Engineer: The target is Recombination activating protein 1 from Trebouxiophyceae, possibly just one domain of it: MARQGESEEDRAARKATKKQLKAERRAVREGRPPETYGQKECDLCHQLKDLLIRCQVDKTEAWHMVCGKCWKDVSGGVVDGDDDHPLYRYGGLWKNLHRPATG

The starting design is a 122-residue nanobody: QVQLVETGGGLVQAGGSLRLSCAASGNSFDFFLMGWYRQAPGKQRELVAAIFIDGEIIYADSVQGRFTISRDNAKNAVYLQMNSLTPEDTAVYFCNAAEYPEDPSEKPKQYWGQGTQVTVSS

Backbone model:
Amino acid sequence: MARQGESEEDRAARKATKKQLKAERRAVREGRPPETYGQKECDLCHQLKDLLIRCQVDKTEAWHMVCGKCWKDVSGGVVDGDDDHPLYRYGGLWKNLHRPATG
Amino acid sequence: QVQLVETGGGLVQAGGSLRLSCAASGNSFDFFLMGWYRQAPGKQRELVAAIFIDGEIIYADSVQGRFTISRDNAKNAVYLQMNSLTPEDTAVYFCNAAEYPEDPSEKPKQYWGQGTQVTVSS
Repeated sequence: MARQGESEEDRAARKATKKQLKAERRAVREGRPPETYGQKECDLCHQLKDLLIRCQVDKTEAWHMVCGKCWKDVSGGVVDGDDDHPLYRYGGLWKNLHRPATG
Repeated sequence: QVQLVETGGGLVQAGGSLRLSCAASGNSFDFFLMGWYRQAPGKQRELVAAIFIDGEIIYADSVQGRFTISRDNAKNAVYLQMNSLTPEDTAVYFCNAAEYPEDPSEKPKQYWGQGTQVTVSS
């Protein structure tokens, strides 16, 4: 069942992510955490990510955790937002502590 | 105080290529985001490409497939390979970096370069 405003592609991604998280829990119990361990889901596209930006994106002023691609769409790709995205507000940064930055 | 220095701009004919480089001078910082923005005369500064510290990359739709961004986290440097250039790519290109804040709820401090001109002739 698609959520309100959710594309078919996003719904499929949400369901695939749910299945992946279940398999991840089993692998962790067996002492073999996957490379994606500790990732969190983007609230908009439902892809698992190591880094999410907490932001407001519309008139509801609800806080969302969004990935870089969705963040570009809602902010214009600017931490403070641009003139074309006046409802955007930055509210924080989340990073997967199980996956340190790679260089 | 961090200072971003861009290099690699210039004049190129349509269809050509340029490679932009940007490196931070001063104390070493972990930037969670580095990227390139551009501003053509009379237009708002727009995102071209950005790369997060975890390796996630975003591109403006207009450059997808033609431009490639990469970064060297040890040097706090970011690069933009620009291929298949058109006159519409003519702009001042700015390097941007955002510090990873010590408190994740704080707004990241940002730094901007002074810009490098890219001019694509037809």

How does it sit?

Analyst: All structures and outcomes here are computed, and none reflects a measured affinity. Numbering runs sequentially along each chain, without an antibody scheme. In CDR2, binder F52 and I58 lie against the target helix carrying G68 and W71, D54 sits near target D50, and E56 forms a salt bridge with target K49. Binder F32 in CDR1 and Y100 in CDR3 rest on target L93, while K107, P108 and Q110 cover the patch around target V79, D80 and Y90.

Engineer: What does the first trial, F32Y+K107E+P108S, do?

Analyst: It is predicted to be harmful. The binder gives up F32 on target L93, P108 on target V79 and Y90, and the salt bridge from K107 to target D80, and no reliable pose emerges. A glutamate facing D80 could be repelled, but the substitutions cannot be judged separately.

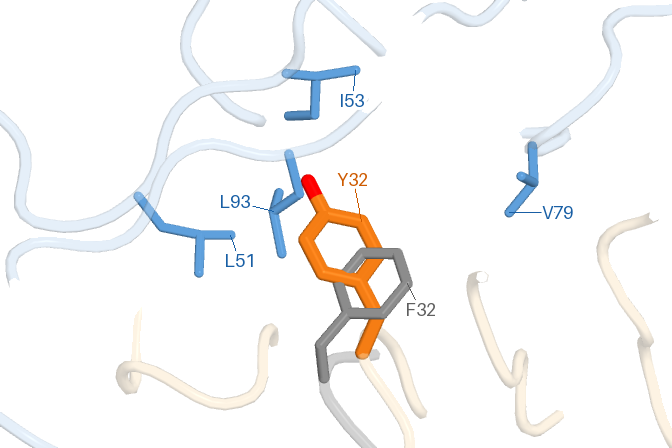
Binder F32Y near target L51, I53, V79 and L93, with the old side chain gray, the new one orange and target residues blue. Only one of the repeated predictions is pictured each time, with dashes for its possible hydrogen bonds; the text goes by what most predictions agree on, which may be fewer bonds.

Engineer: And D54Y, in CDR2?

Analyst: It is predicted to boost binding greatly, and becomes the incumbent. The aspartate touches target D50 and L51, putting negative charge beside negative charge. Tyrosine keeps both contacts and also reaches target R99. The gain probably combines relief from repulsion with a broad ring for the neighboring side chains to lie against.

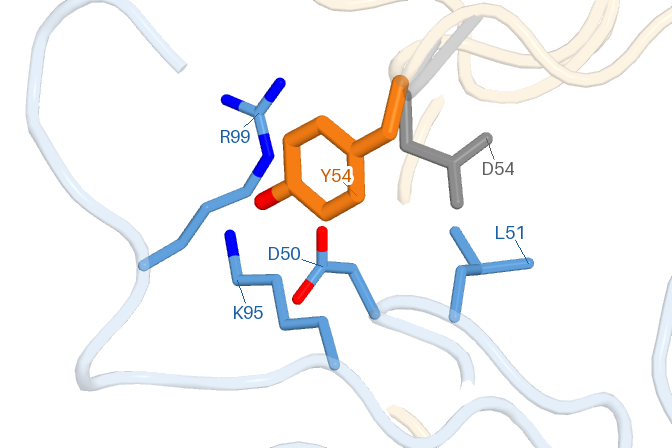
Binder D54Y with target D50, L51, K95 and R99.

Engineer: What about I53L, next door on the binder?

Analyst: The model finds this design more likely to bind, so it is carried forward. Isoleucine only grazes target L51, whereas leucine, which branches farther from the backbone, settles against it, suggesting a better hydrophobic fit. Binder Y54 comes off L51. In CDR3, P101 now meets target L93 and the E106 backbone hydrogen-bonds to target Y90.

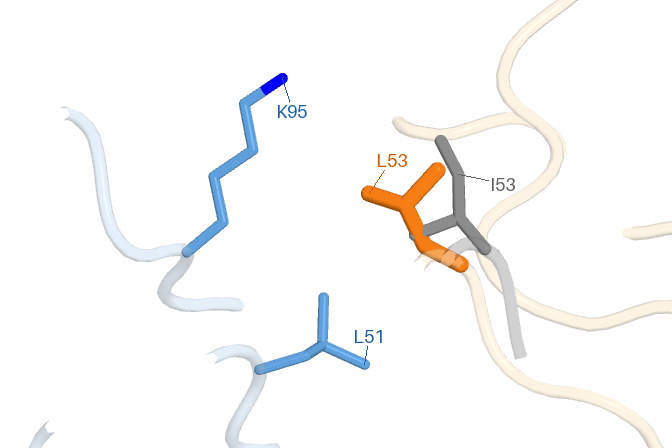
Binder I53L with target L51 and K95.

Engineer: How does Y100H fare in CDR3?

Analyst: It is predicted to be very harmful. Tyrosine lies on target L93 and K95, while histidine turns to target Y90, touching it and making a hydrogen bond. The pose shifts, taking binder F52 off target G68 and W71, and L53 off target L51. The new contacts apparently cannot repay that lost packing.

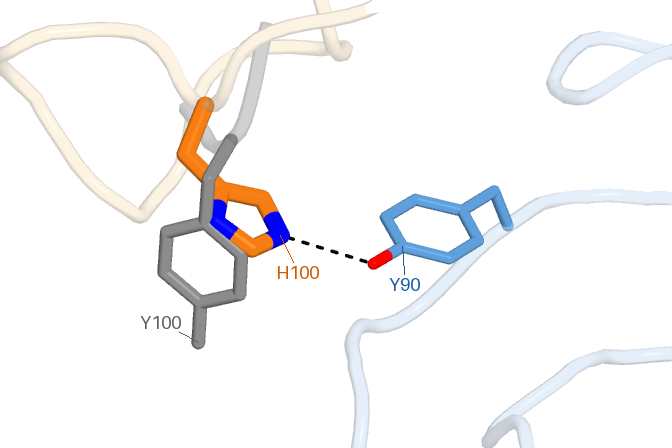
Binder Y100H with target Y90, the old binder overlaid on the new pose.

Engineer: Suppose the incumbent takes Y54Q.

Analyst: Predicted binding diminishes sharply. The tyrosine spans target D50, K95 and R99, and with glutamine the binder finds no dependable placement. Glutamine is uncharged too, so avoiding repulsion from D50 seems insufficient; the ring itself probably matters.

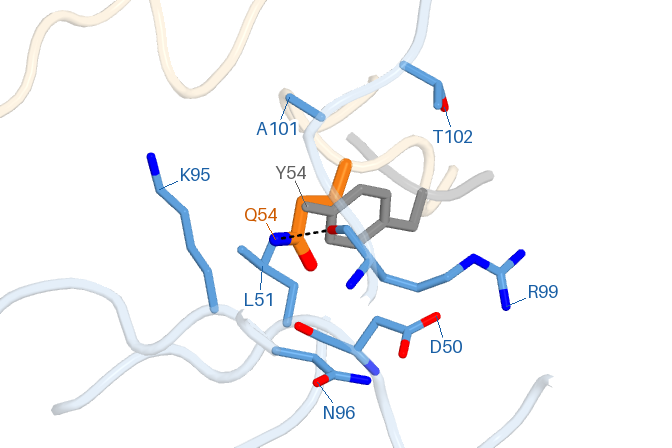
Binder Y54Q amid target D50, L51, K95, N96, R99, A101 and T102.

Engineer: What happens with E106L?

Analyst: The design is far less likely to bind, by the model. The backbone hydrogen bond to target Y90 disappears, and leucine makes no lasting target contact. The pose moves, separating binder I58 from target W71, Y100 from target K95, and P101 from target L93, though some contacts form elsewhere. Leucine has the same backbone groups, so the effect may be indirect, through the shape of CDR3.

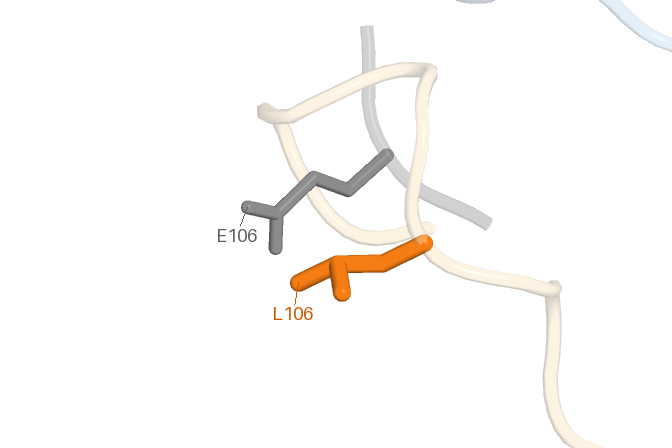
Binder E106L, with no target residue near enough to draw.

Engineer: And Y54S+E56D+E106Y together?

Analyst: That combination is predicted to be very harmful, and yields no trustworthy pose. Serine removes the ring at binder position 54. Aspartate keeps the charge of E56 but is shorter, so it may struggle to reach target K49 and the backbone of target G68 and K69. Position 106 changes as well, so no single cause can be assigned.

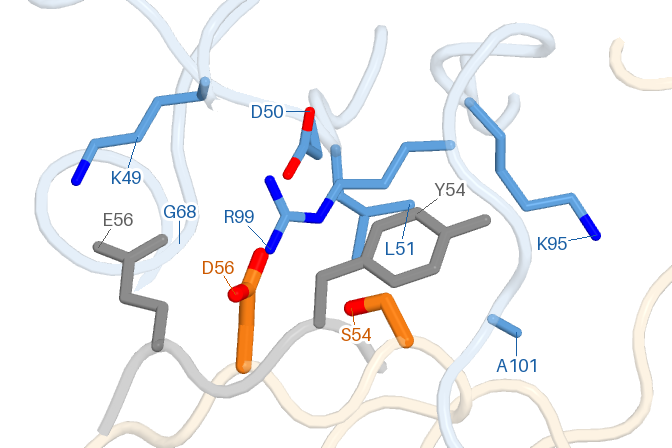
Binder Y54S and E56D with target K49, D50, L51, G68, K95, R99 and A101.

Engineer: What does Y54L give?

Analyst: It is predicted to diminish binding severely. Leucine still touches target D50 but loses the tyrosine's reach to K95 and R99. Binder I58 also leaves target W71, and P101 and P104 lose their hold on target L93. Greasy bulk seems a poor replacement for a flat, polar-tipped ring among these charged residues.

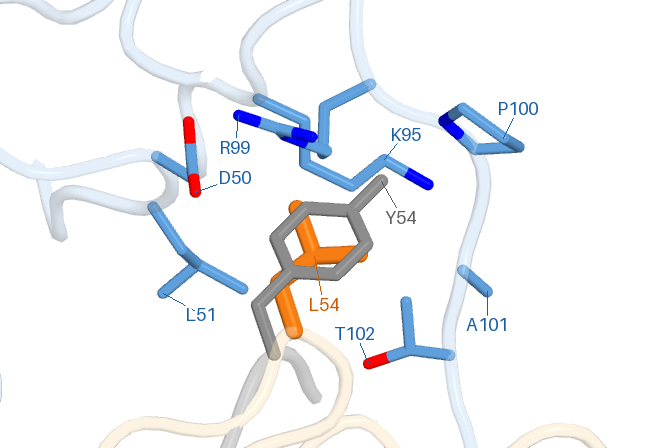
Binder Y54L with target D50, L51, K95, R99, P100, A101 and T102.

Engineer: How about E106L+K107W+P108I, all in CDR3?

Analyst: By the model, binding becomes much less likely. L106 merely brushes target Y90. W107 keeps the lysine's contact with Y90 but loses the salt bridge to target D80, while I108 adds target V79 to the proline's contact with Y90. Farther off, binder L33 leaves target W71 and L53 leaves target L51. E106L already fares badly alone, so the other substitutions' shares are unknown.

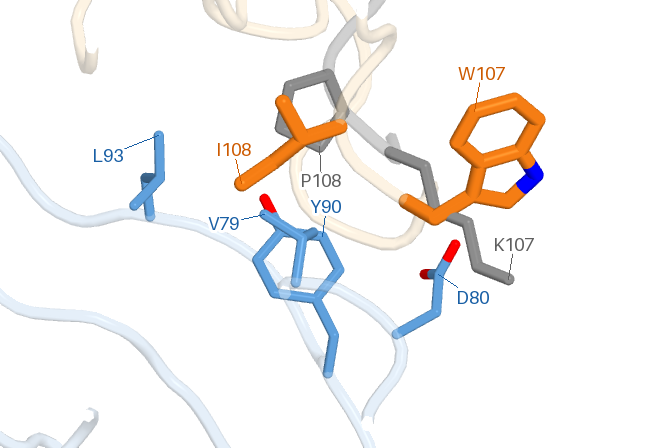
Binder P108I and K107W with target V79, D80, Y90 and L93.

Engineer: And Y54W+E56M+K107E?

Analyst: This set is predicted to be highly harmful, with no credible pose. Methionine cannot form E56's salt bridge to target K49, and E107 brings like charge to target D80. Tryptophan may fit differently against target D50, K95 and R99, but in this company we cannot tell whether it would be tolerated.

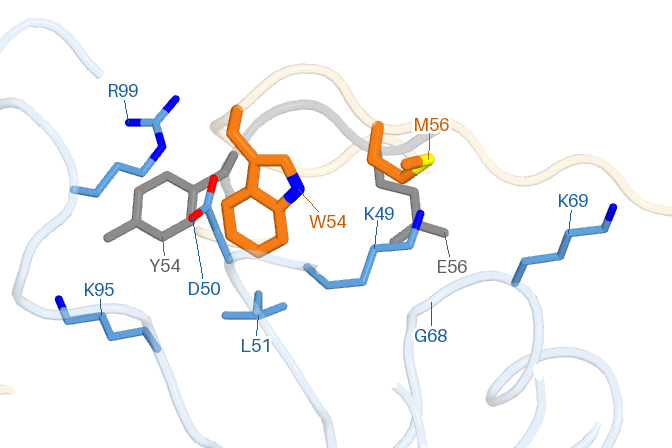
Binder Y54W and E56M with target K49, D50, L51, G68, K69, K95 and R99, the variant overlaid on the earlier design's pose.

Engineer: What comes of I58V+Y100E+P104Y?

Analyst: It is predicted to be helpful, and this design becomes the incumbent. The smaller V58 stays on target K69 and K72, trading W71 for G68. E100 keeps the contact with target L93 and forms a salt bridge with K95, where tyrosine only packed. Y104 has no stable target contact, losing the proline's packing and backbone hydrogen bond with L93. Binder F32 gains target Y90 and Y54 regains target L51, while E106's bond to Y90 and K107's salt bridge go. The new charge pair is a plausible contributor, but no substitution is isolated.

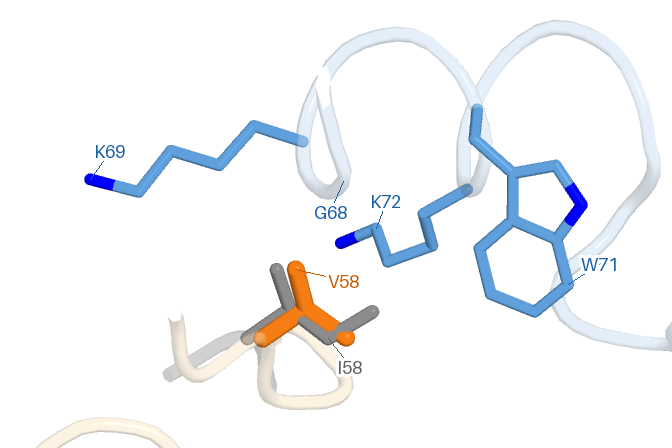
Binder I58V with target G68, K69, W71 and K72.

Engineer: Does S105G change anything?

Analyst: It is predicted to be harmless, with about the same outcome, so the incumbent stays. Neither serine nor glycine holds a contact with the target, which may explain the indifference. Binder K107 slips off target D80 at no evident cost.

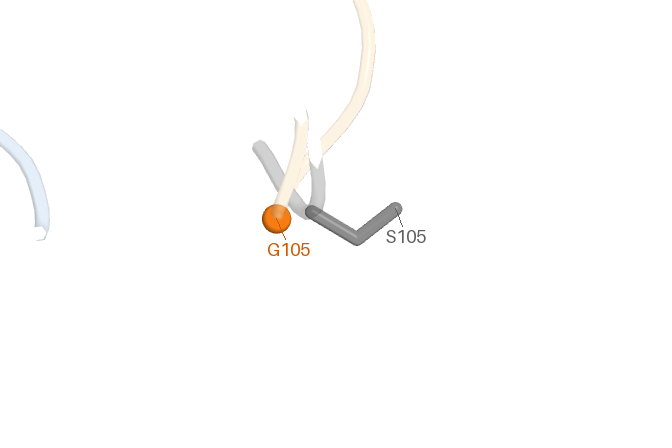
Binder S105G, with no target residue close enough to show.

Engineer: What about F32Y on its own?

Analyst: Predicted binding drops steeply. Phenylalanine nestles against target Y90 and L93, but tyrosine only skims L93 and K95. The pose shifts, and binder E100 loses L93 while K107 loses target D80. The added hydroxyl presumably lacks room or a partner in this hydrophobic spot.

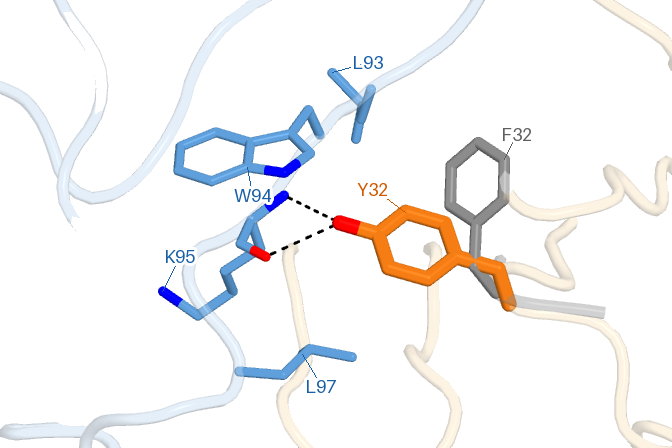
Binder F32Y with target L93, W94, K95 and L97, the old binder overlaid on the new pose.

Engineer: And F52A, in CDR2?

Analyst: The model makes it far less likely to bind. The phenylalanine sits against target I53, G68 and W71, where glycine's lack of a side chain leaves room for a ring. With alanine no convincing pose remains, probably because a methyl group cannot fill that space.

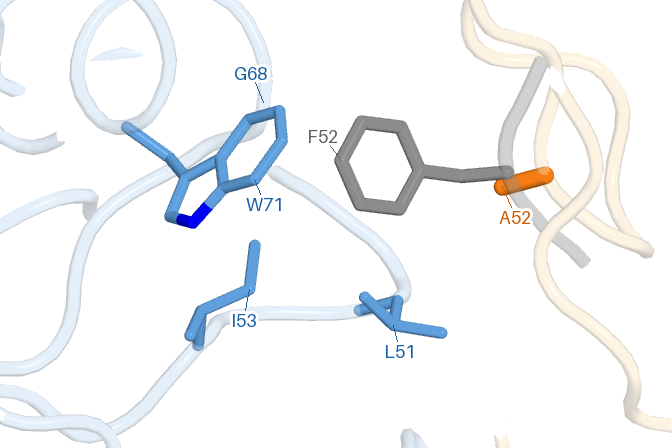
Binder F52A with target L51, I53, G68 and W71, the variant overlaid on the earlier design's pose.

Engineer: How does F32K do?

Analyst: It is predicted to be very harmful. Lysine still lies along target L93 but loses Y90. Despite some new contacts elsewhere, binder F52 leaves target G68, and Y54 leaves target D50 and R99. Taken with F32Y, this suggests the position suits a nonpolar ring and tolerates a polar tip poorly.

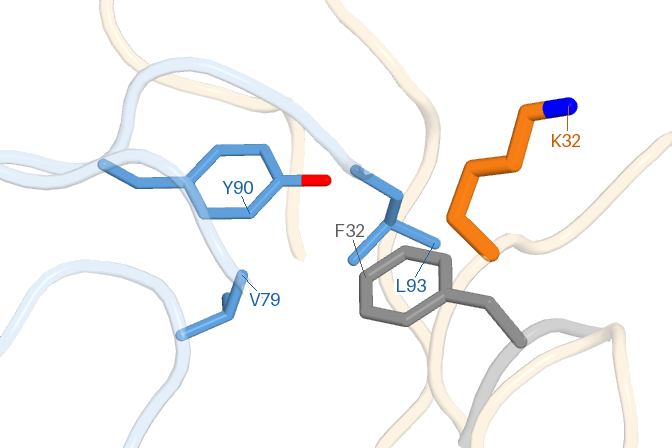
Binder F32K with target V79, Y90 and L93.

Engineer: And F32Y+A98D+Q110Y?

Analyst: Together they are predicted to diminish binding greatly, and no reliable pose is found. Binder A98 lightly touches target V79, so aspartate would put charge beside a hydrophobic residue. Tyrosine displaces Q110, which rests on V79 and hydrogen-bonds to target D80. Since F32Y alone is a large predicted loss, neither companion can be blamed with confidence.

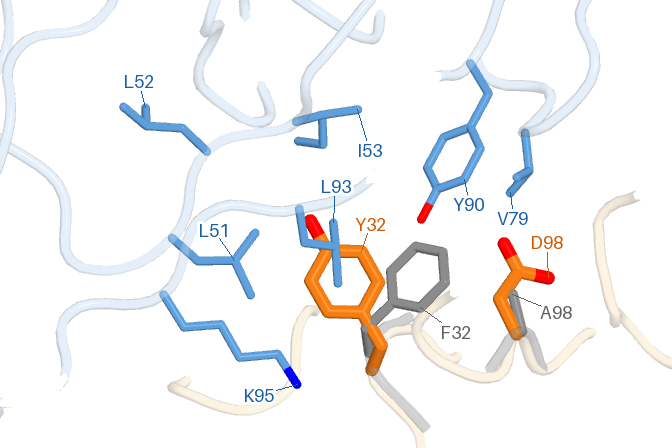
Binder F32Y and A98D with target L51, L52, I53, V79, Y90, L93 and K95, the variant overlaid on the earlier design's pose.

Engineer: Which design comes out best overall?

Analyst: The one carrying I53L+D54Y+I58V+Y100E+P104Y. It is far more likely to bind than the start, by the model, although its predicted interface is only moderately confident.

Its sequence is: QVQLVETGGGLVQAGGSLRLSCAASGNSFDFFLMGWYRQAPGKQRELVAAIFLYGEIVYADSVQGRFTISRDNAKNAVYLQMNSLTPEDTAVYFCNAAEEPEDYSEKPKQYWGQGTQVTVSS

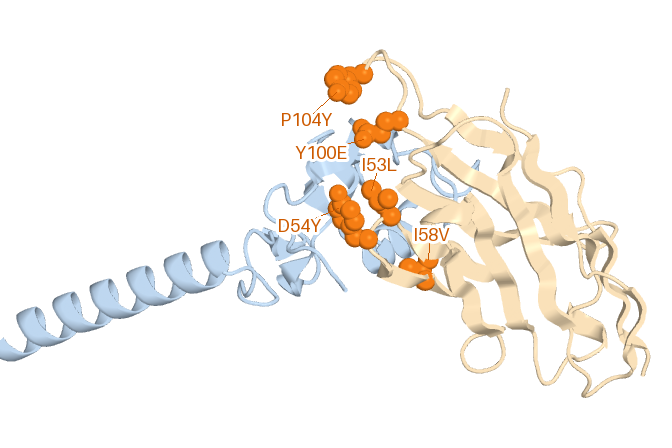
The whole final complex, with the target pale blue, the binder pale orange and side chains that differ from the start as orange spheres.

Engineer: So what does this target want from a binder?

Analyst: The predictions favor well-fitted rings: binder F32 on target Y90 and L93, F52 on target I53, G68 and W71, and Y54 across target D50, L51, K95 and R99. They also prefer leucine to isoleucine at binder position 53, against target L51.

Around that core, the favored design meets target lysines with acidic side chains, pairing binder E56 with K49, D61 with K72 and E100 with K95. Binder V58 lies on the target helix, and P108 and Q110 cover target V79. Support for these is weaker, coming from contacts or combined substitutions.

The predictions argue against a polar tip at binder position 32, alanine at 52, and aspartate, glutamine or leucine at 54. Histidine at 100 and leucine at 106 also fare poorly where tried, and both shift the pose. Even a small change is best judged by whether the packing across the rest of the interface survives it.